# Recognition of chemotaxis protein CheX by a minibinder

A methionine lies on a β-strand of chemotaxis protein CheX, just beyond a pair of prolines, and offers a flexible, nonpolar side chain to an approaching partner. Here that partner is an 80-residue minibinder.

Target sequence: MIDSLLAALSEAVIEIAQTMLFIEIAVGPSRVQGELQNADVSAVVGYGGGLNGGLRLGGSLEVALRLAGALVGEPRIAWDQELEDAFGEMANMIAGGVQSRVEATLGPITLTPPMVIQGKNHQITGQQPSSRLCQDFEIDGVVFFCEIYFTLPA

Starting binder sequence: SNSDEDAKYWKLTEVEVEKLDDKEAVAKIKLVNRKTGAEFVFDIIFPIGEEPVIVLEKARGKRVKIEYKDGKAEVEIKDD

Computed backbone of the complex, before any changes:
């Protein structure tokens, strides 16, 4: 289960980077039940049904600018509402990519709309008890991450 | 199935802030789908003084600002 979710996550992020952002990314280390990750910007999408929990796309303001800028099609130096929307939409696409890869095994999954959280050095956690995995990535040597926290139906 | 048509029914119904210690606080967040009754919850842990802003639905201009001062939390919903 954990290994298939990590694979689905990595594959979804790689596909979105290639097809929607037109950027090259490197896949970094993954962690299972690791420490909560700090970020300056996060986007969260909730999962329900076959997978209960959430997906978090996160990183520094620098990496969030790079990712959101790539999605809107131009480099950006200042955070604004257009980039907020783009960052949230990136998380929405990643969450949908994971959903499409695991629904055959887990059953139908529903998603919330994305929420964008802005604040230095924040962490996000789901309801307890829960499982948690995190996959790091790099764009131009700058790290961003995706976390999935979840419980499975009994 | 894609829930984009249902996205407009999701509403932030709870923002509850609790002090963890002298340095950090938790914002407890709850969303409810007004059409289906489905719920989504998560917690934001943040340093006091670096209170987060939550952007829920840009098209409807909803932003949630949290302020934590003197042991009290203030939550402001702004129309953007």
């Amino acid at each position: 289960m954990i290994d298939s979710l990590l694979a689905a996550l990595s594959e979804a992020v790689i596909e979105i980077a290639q097809t929607m952002l037109f950027i090259e990314i490197a896949v970094g280390p993954s962690r299972v039940q690791g420490e909560l990750q700090n970020a300056d910007v996060s986007a969260v999408v909730g999962y329900g049904g076959g997978l209960n929990g959430g997906l978090r796309l996160g990183g520094s303001l620098e990496v969030a600018l790079r990712l959101a800028g790539a999605l809107v099609g131009e480099p950006r130096i200042a955070w604004d509402q257009e980039l907020e929307d783009a960052f949230g939409e990136m998380a929405n696409m990643i969450a949908g990519g994971v959903q499409s890869r695991v629904e055959a095994t887990l059953g139908p999954i529903t998603l919330t709309p994305p929420m964008v959280i802005q604040g230095k050095n924040h962490q996000i956690t789901g309801q307890q008890p829960s499982s948690r995995l995190c996959q790091d990535f790099e764009i131009d040597g700058v790290v961003f991450f995706c976390e999935i926290y979840f419980t499975l139906p009994a | 199935s894609n829930s984009d048509e249902d996205a407009k029914y999701w509403k932030l119904t709870e923002v509850e802030v609790e002090k963890l210690d002298d340095k950090e606080a938790v914002a407890k967040i709850k969303l409810v789908n007004r059409k289906t009754g489905a719920e989504f919850v998560f917690d934001i842990i943040f340093p006091i003084g670096e209170e987060p802003v939550i952007v829920l639905e840009k098209a409807r201009g909803k932003r949630v600002k949290i302020e934590y001062k003197d042991g009290k939390a203030e939550v402001e919903i702004k129309d953007d």

All structures and outcomes below come from computation, and none has been confirmed by experiment.

The methionine, target M115, initially meets binder L31, F40 and F42. The binder's third strand makes backbone hydrogen bonds with target Q123 and T125, and its fourth with target V116 and Q118. Mutations always refer to the binder, and each design is built on and compared with the parent, the best design so far.

## 1. I45L and V53R

Binder I45, on the third strand, pairs its backbone with target Q123, while V53, on the fourth, pairs with target Q118. The variant is predicted to bind about as well as the parent, which is retained.

Both backbone bonds persist, as suits interactions that need no particular side chain. R53 adds a salt bridge to target E84, with no evident net benefit.

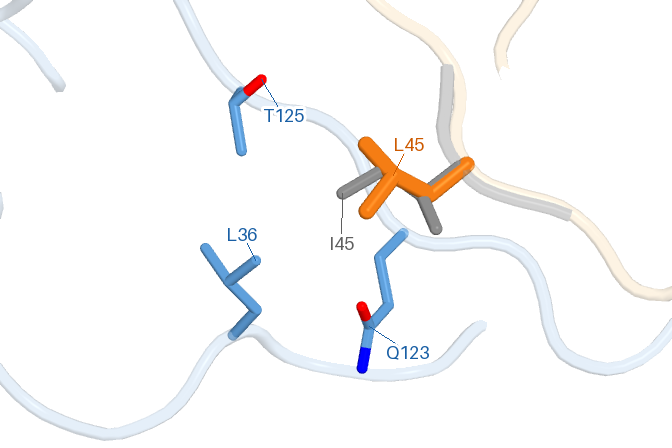
I45L near target L36, Q123 and T125, with the old side chain gray, the new one orange and target residues blue. Each close-up shows one of several predicted models, with close polar atoms joined by dashes; the text follows the consensus of the predictions, so the two can differ.

## 2. F40Q and V53I

Binder F40, on the third strand, rests against target V44, V45, G46, G54, T112, M115 and Y149. V53 bonds to the backbone of target Q118. With these mutations, the binder's predicted hold is essentially unchanged, and neither is kept.

Q40 touches target G46 and T112 and hydrogen-bonds to the backbone of Y47, while I53 preserves the strand pairing. New packing by binder I29, L31 and F42 may offset the missing ring.

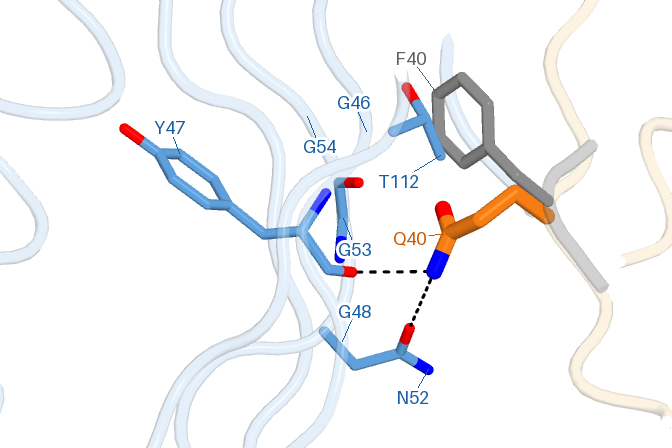
F40Q among target G46, Y47, G54 and T112.

## 3. S3W and F46K

Binder S3, in the first helix, only grazes target L111, and F46, on the third strand, scarcely reaches target H122. Set against the parent, the variant is predicted to bind far more weakly and is discarded.

The binder adopts a different pose, with W3 against target N92 and L111 through P114, and K46 without lasting contact. The bulky indole may favor another placement, or losing F46 may unsettle the strand.

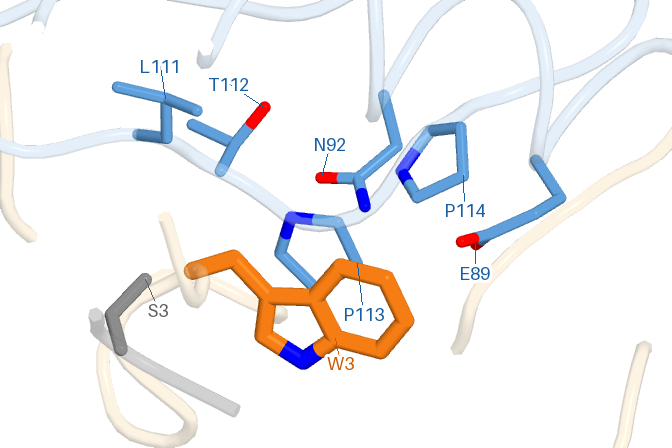
S3W beside target N92, L111, T112, P113 and P114.

## 4. A7Q and F40V

Binder A7, in the first helix, touches target P113, and F40 covers the patch around target G46. The mutated binder is expected to bind about as avidly as the parent, which stays.

V40 reaches only target T112. However, Q7 spans target T112 and P113, binder W10 hydrogen-bonds to the backbone of target L111, and binder F42 trades target I117 for V44 and Y149. Again, other residues may compensate for the ring.

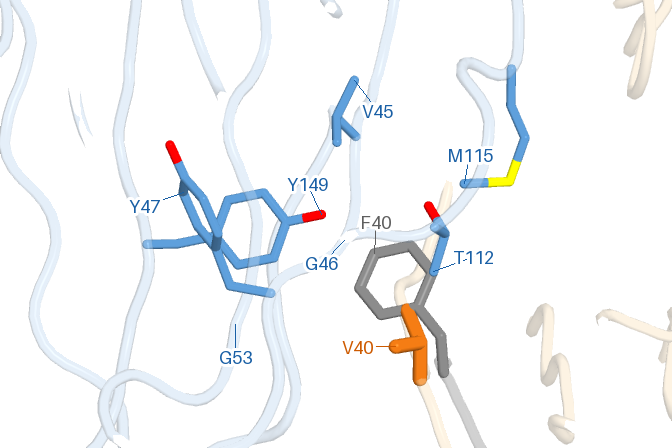
F40V with target V45, G46, T112, M115 and Y149.

## 5. D4Q and A7I

In the first helix, binder D4 brushes target N92 and A7 lies against target P113. The variant brings no gain and no loss in predicted binding, and is set aside.

Q4 finds no regular partner, and I7 simply retains the proline contact, so its extra bulk seems to add little.

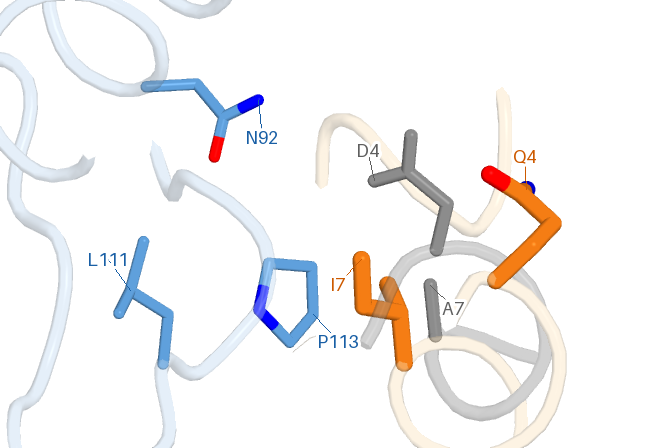
A7I and D4Q near target N92, L111 and P113.

## 6. D43R and I44V

On the third strand, binder D43 touches target T125 and pairs with its backbone, while I44 packs against target I117 and H122. The variant is predicted to bind much less tightly than the parent and is rejected.

The pose shifts. R43 loses the backbone bond, V44 keeps only target H122, and binder F40 leaves target V45 and G54. A shorter side chain at 44 or reversed charge at 43 could each disturb the pairing.

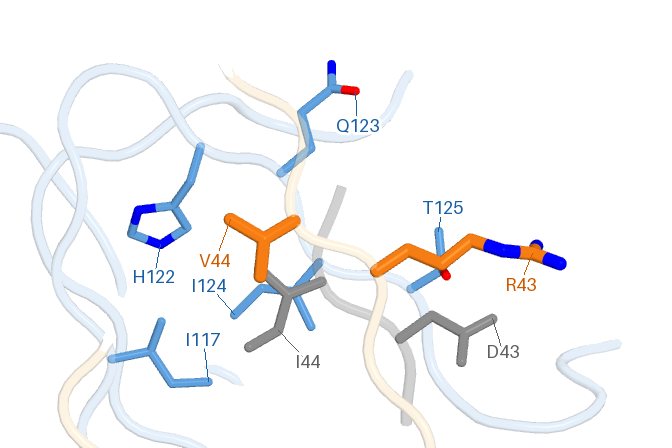
D43R and I44V alongside target I117 and H122 through T125.

## 7. I44E and V53F

Binder I44 contacts target I117 and H122, and V53 pairs with target Q118. With these mutations, the modelled hold loosens sharply, and the parent stands.

The binder cannot be placed reliably, so new contacts are unknown. Burying a carboxylate against target I117 would plausibly be costly, although F53 may also contribute.

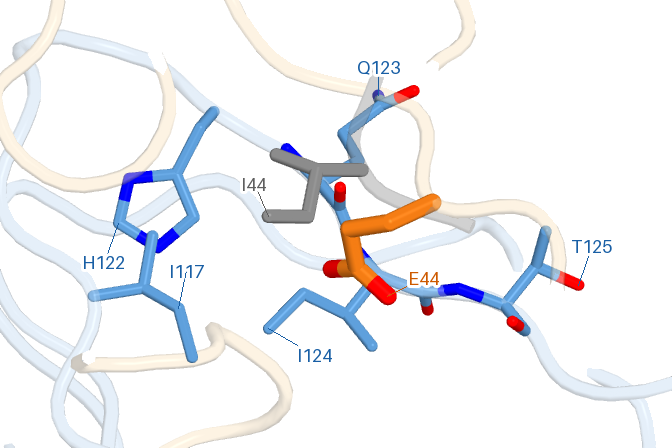
I44E, laid onto the parent's pose, near target I117, H122 and I124.

## 8. E50I and E57D

Binder E50, in a loop, leans on target K120, while E57, on the fourth strand, has no persistent target contact. Between variant and parent, the variant is predicted to bind tighter, and both mutations are carried forward.

I50 lies against target G119, and D57 remains unengaged. A nonpolar side chain may suit the exposed backbone at glycine, but these contacts neither fully explain the gain nor assign it to one mutation.

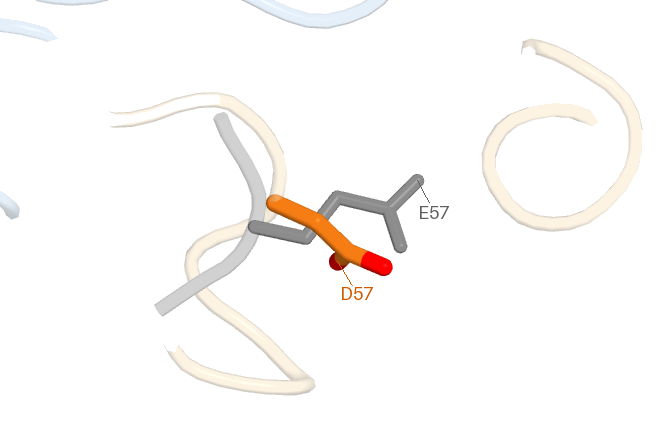
E57D, with no target residue close enough to be drawn.

## 9. I45E and V55A

Binder I45 and V55 make backbone bonds to target Q123 and V116, respectively. The mutated binder is expected to bind far less avidly than the parent and is dropped.

No dependable arrangement of the complex emerges. Glutamate and alanine favor β-structure less than the branched residues they replace, so either pairing strand may suffer. The earlier tolerance of leucine at 45 suggests that nonpolar character suffices there.

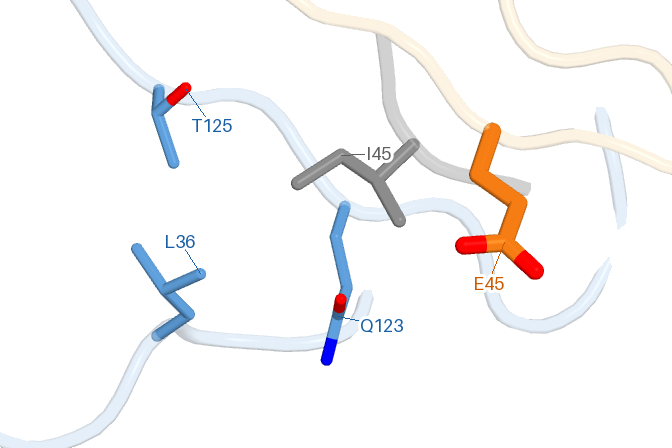
I45E near target L36, Q123 and T125.

## 10. L56Y and K58R

Binder L56, on the fourth strand, touches target M115, and K58, in the following loop, touches target D85. The variant is a keeper: it is predicted to bind better and becomes the parent.

Y56 packs against target Q81, E84 and V116, hydrogen-bonds to Q81 and D85, and pairs with the backbone of V116. R58 forms salt bridges with target D85 and E89. A phenol and a guanidinium both suit this acidic helical face, which may explain their joint benefit. Elsewhere, binder E51 gains a salt bridge to target K120, while binder D57 and A59 reach target M115 and P113, respectively.

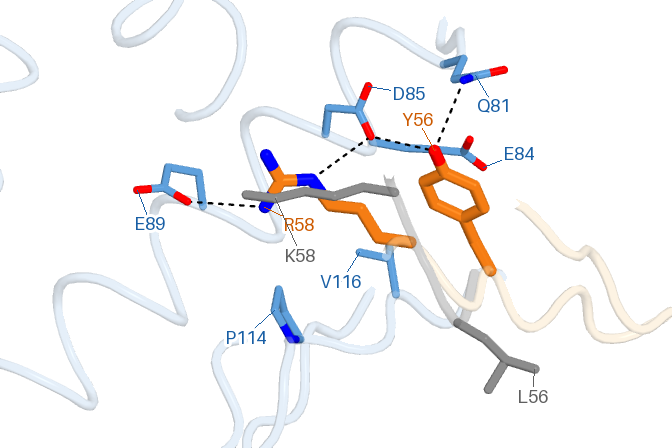
L56Y and K58R, with the old binder laid onto the new pose, near target Q81, E84, D85, E89 and V116.

## 11. T13V and K65I

Binder T13 and K65, on the first and fifth strands, make no sustained contact with CheX. The variant is predicted to bind about as well as the parent, which is kept.

Neither replacement engages the target. The salt bridge from binder E51 to target K120 disappears, suggesting that it contributes little.

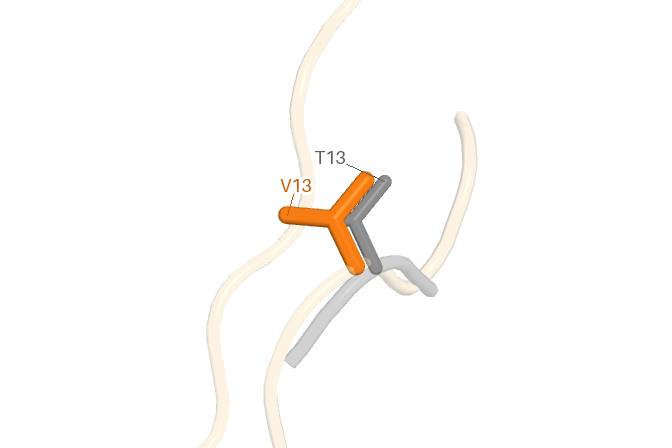
T13V, with no target residue within drawing distance.

## 12. E24K and R58K

Binder E24, on the second strand, skims target Q123, while R58 forms salt bridges with target D85 and E89. With these mutations, the computed hold is about the same, and the parent remains.

K24 stays marginal, and K58 touches target D85 without the salt bridges. Those bridges therefore appear dispensable, pointing toward Y56 as the likelier source of the gain in design 10.

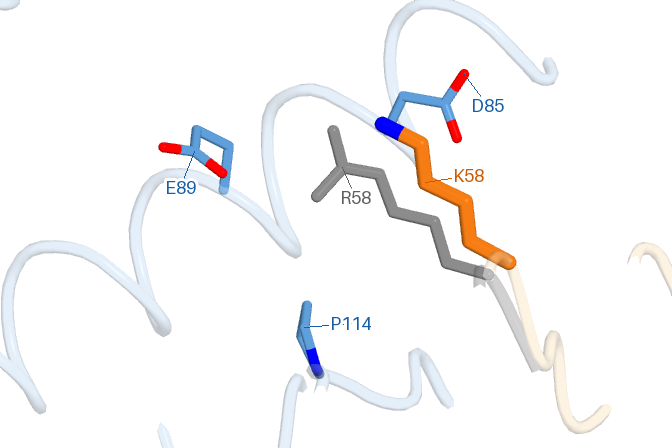
R58K beside target D85, E89 and P114.

## 13. L31F and Y56L

Binder L31, on the second strand, meets target M115, and Y56 engages target Q81, E84, D85 and V116. Compared with the parent, the variant is predicted to bind more weakly and is not retained.

F31 still contacts the methionine, but L56 only grazes target P114 and M115. Losing the tyrosine's packing and hydrogen bonds is a likely cause, though a cost from F31 cannot be excluded.

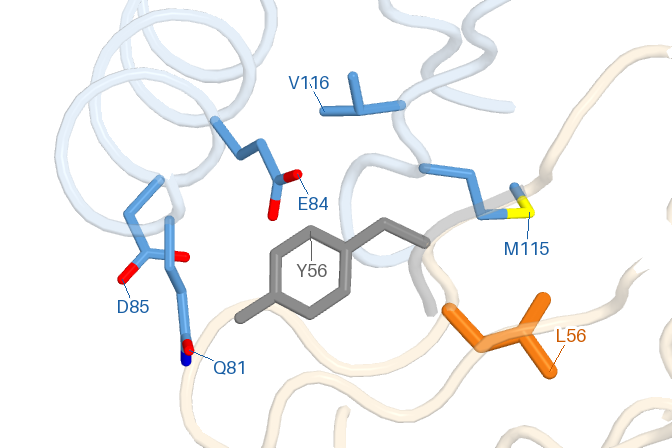
Y56L with target Q81, E84, D85, M115 and V116.

## 14. S3I and I44Y

Binder S3 has no stable target contact in this parent, whereas I44 sits against target I117 and H122. The mutated binder is expected to bind less avidly, so the parent stays.

I3 remains unengaged. Y44 keeps the old contacts and adds target I124, but the backbone bond to target Q118 passes from binder I54 to V53. The larger ring may strain the fit of the strands despite touching more surface.

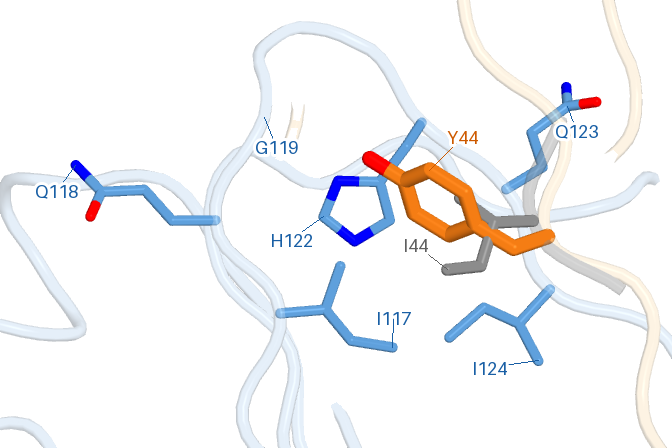
I44Y among target I117, Q118, H122 and I124.

## 15. D4V and D43Y

Binder D4 lacks a consistent partner, and D43 pairs with the backbone of target T125. The variant shows neither gain nor loss in predicted binding and is left behind.

V4 stays out of the interface. Y43 preserves the pairing, lies along target G126 and Q127, and hydrogen-bonds to Q127. These loop contacts may be too exposed to add much.

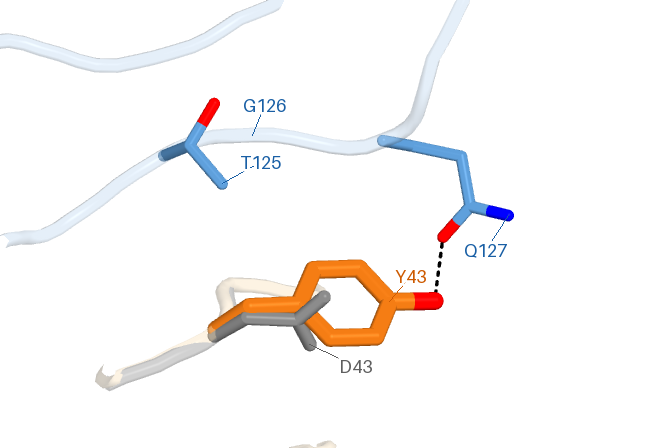
D43Y beside target T125, G126 and Q127.

## 16. S3N and D43N

Binder S3 has no lasting contact, while D43 makes its backbone bond to target T125. The variant is predicted to bind about as tightly as the parent, which is retained.

N3 finds no partner, and N43 keeps the backbone bond while adding another hydrogen bond to target T125. Position 43 apparently needs no negative charge, provided the pairing survives.

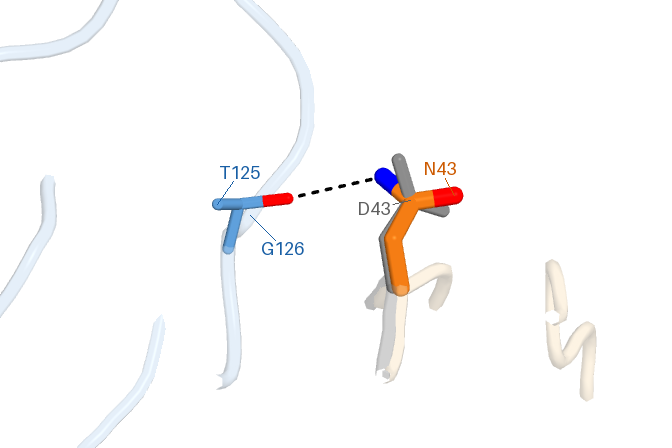
D43N next to target T125 and G126.

## What CheX asks of a binder

The best design overall is design 10, which carries E50I, L56Y, E57D and K58R. It is predicted to bind better than the starting binder, and its interface is modelled with confidence.

Final binder sequence: SNSDEDAKYWKLTEVEVEKLDDKEAVAKIKLVNRKTGAEFVFDIIFPIGIEPVIVYDRARGKRVKIEYKDGKAEVEIKDD

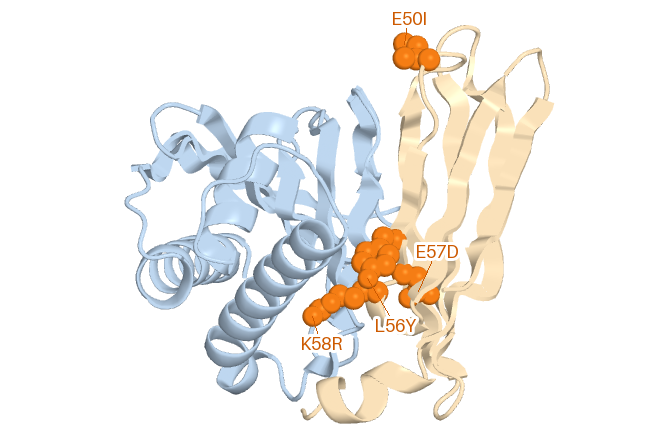
The final complex, with the target pale blue, the binder pale orange and side chains that differ from the start as orange spheres.

The predictions favor a binder that pairs backbones with the target, joining binder positions 43 and 45 to target T125 and Q123, and 54 and 56 to target Q118 and V116. Binder L31 and F42 cover target M115, while A7 and W10 rest on target P113. Isoleucine is preferred at 44, against target I117 and H122: every design with a smaller, charged or aromatic replacement fares worse, though each carries a second mutation.

Toward the target's acidic helix, the predictions favor tyrosine at 56, with either arginine or lysine at 58. I50 and D57 are favored as a pair. Positions 7 and 40 accept varied side chains, and 43 accepts tyrosine or asparagine. The combinations most strongly disfavored are S3W with F46K, D43R with I44V, I44E with V53F, and I45E with V55A, all of which put a new or reversed charge into positions 43 to 46. Preserving the fit of that strand appears to matter more than adding contacts around it.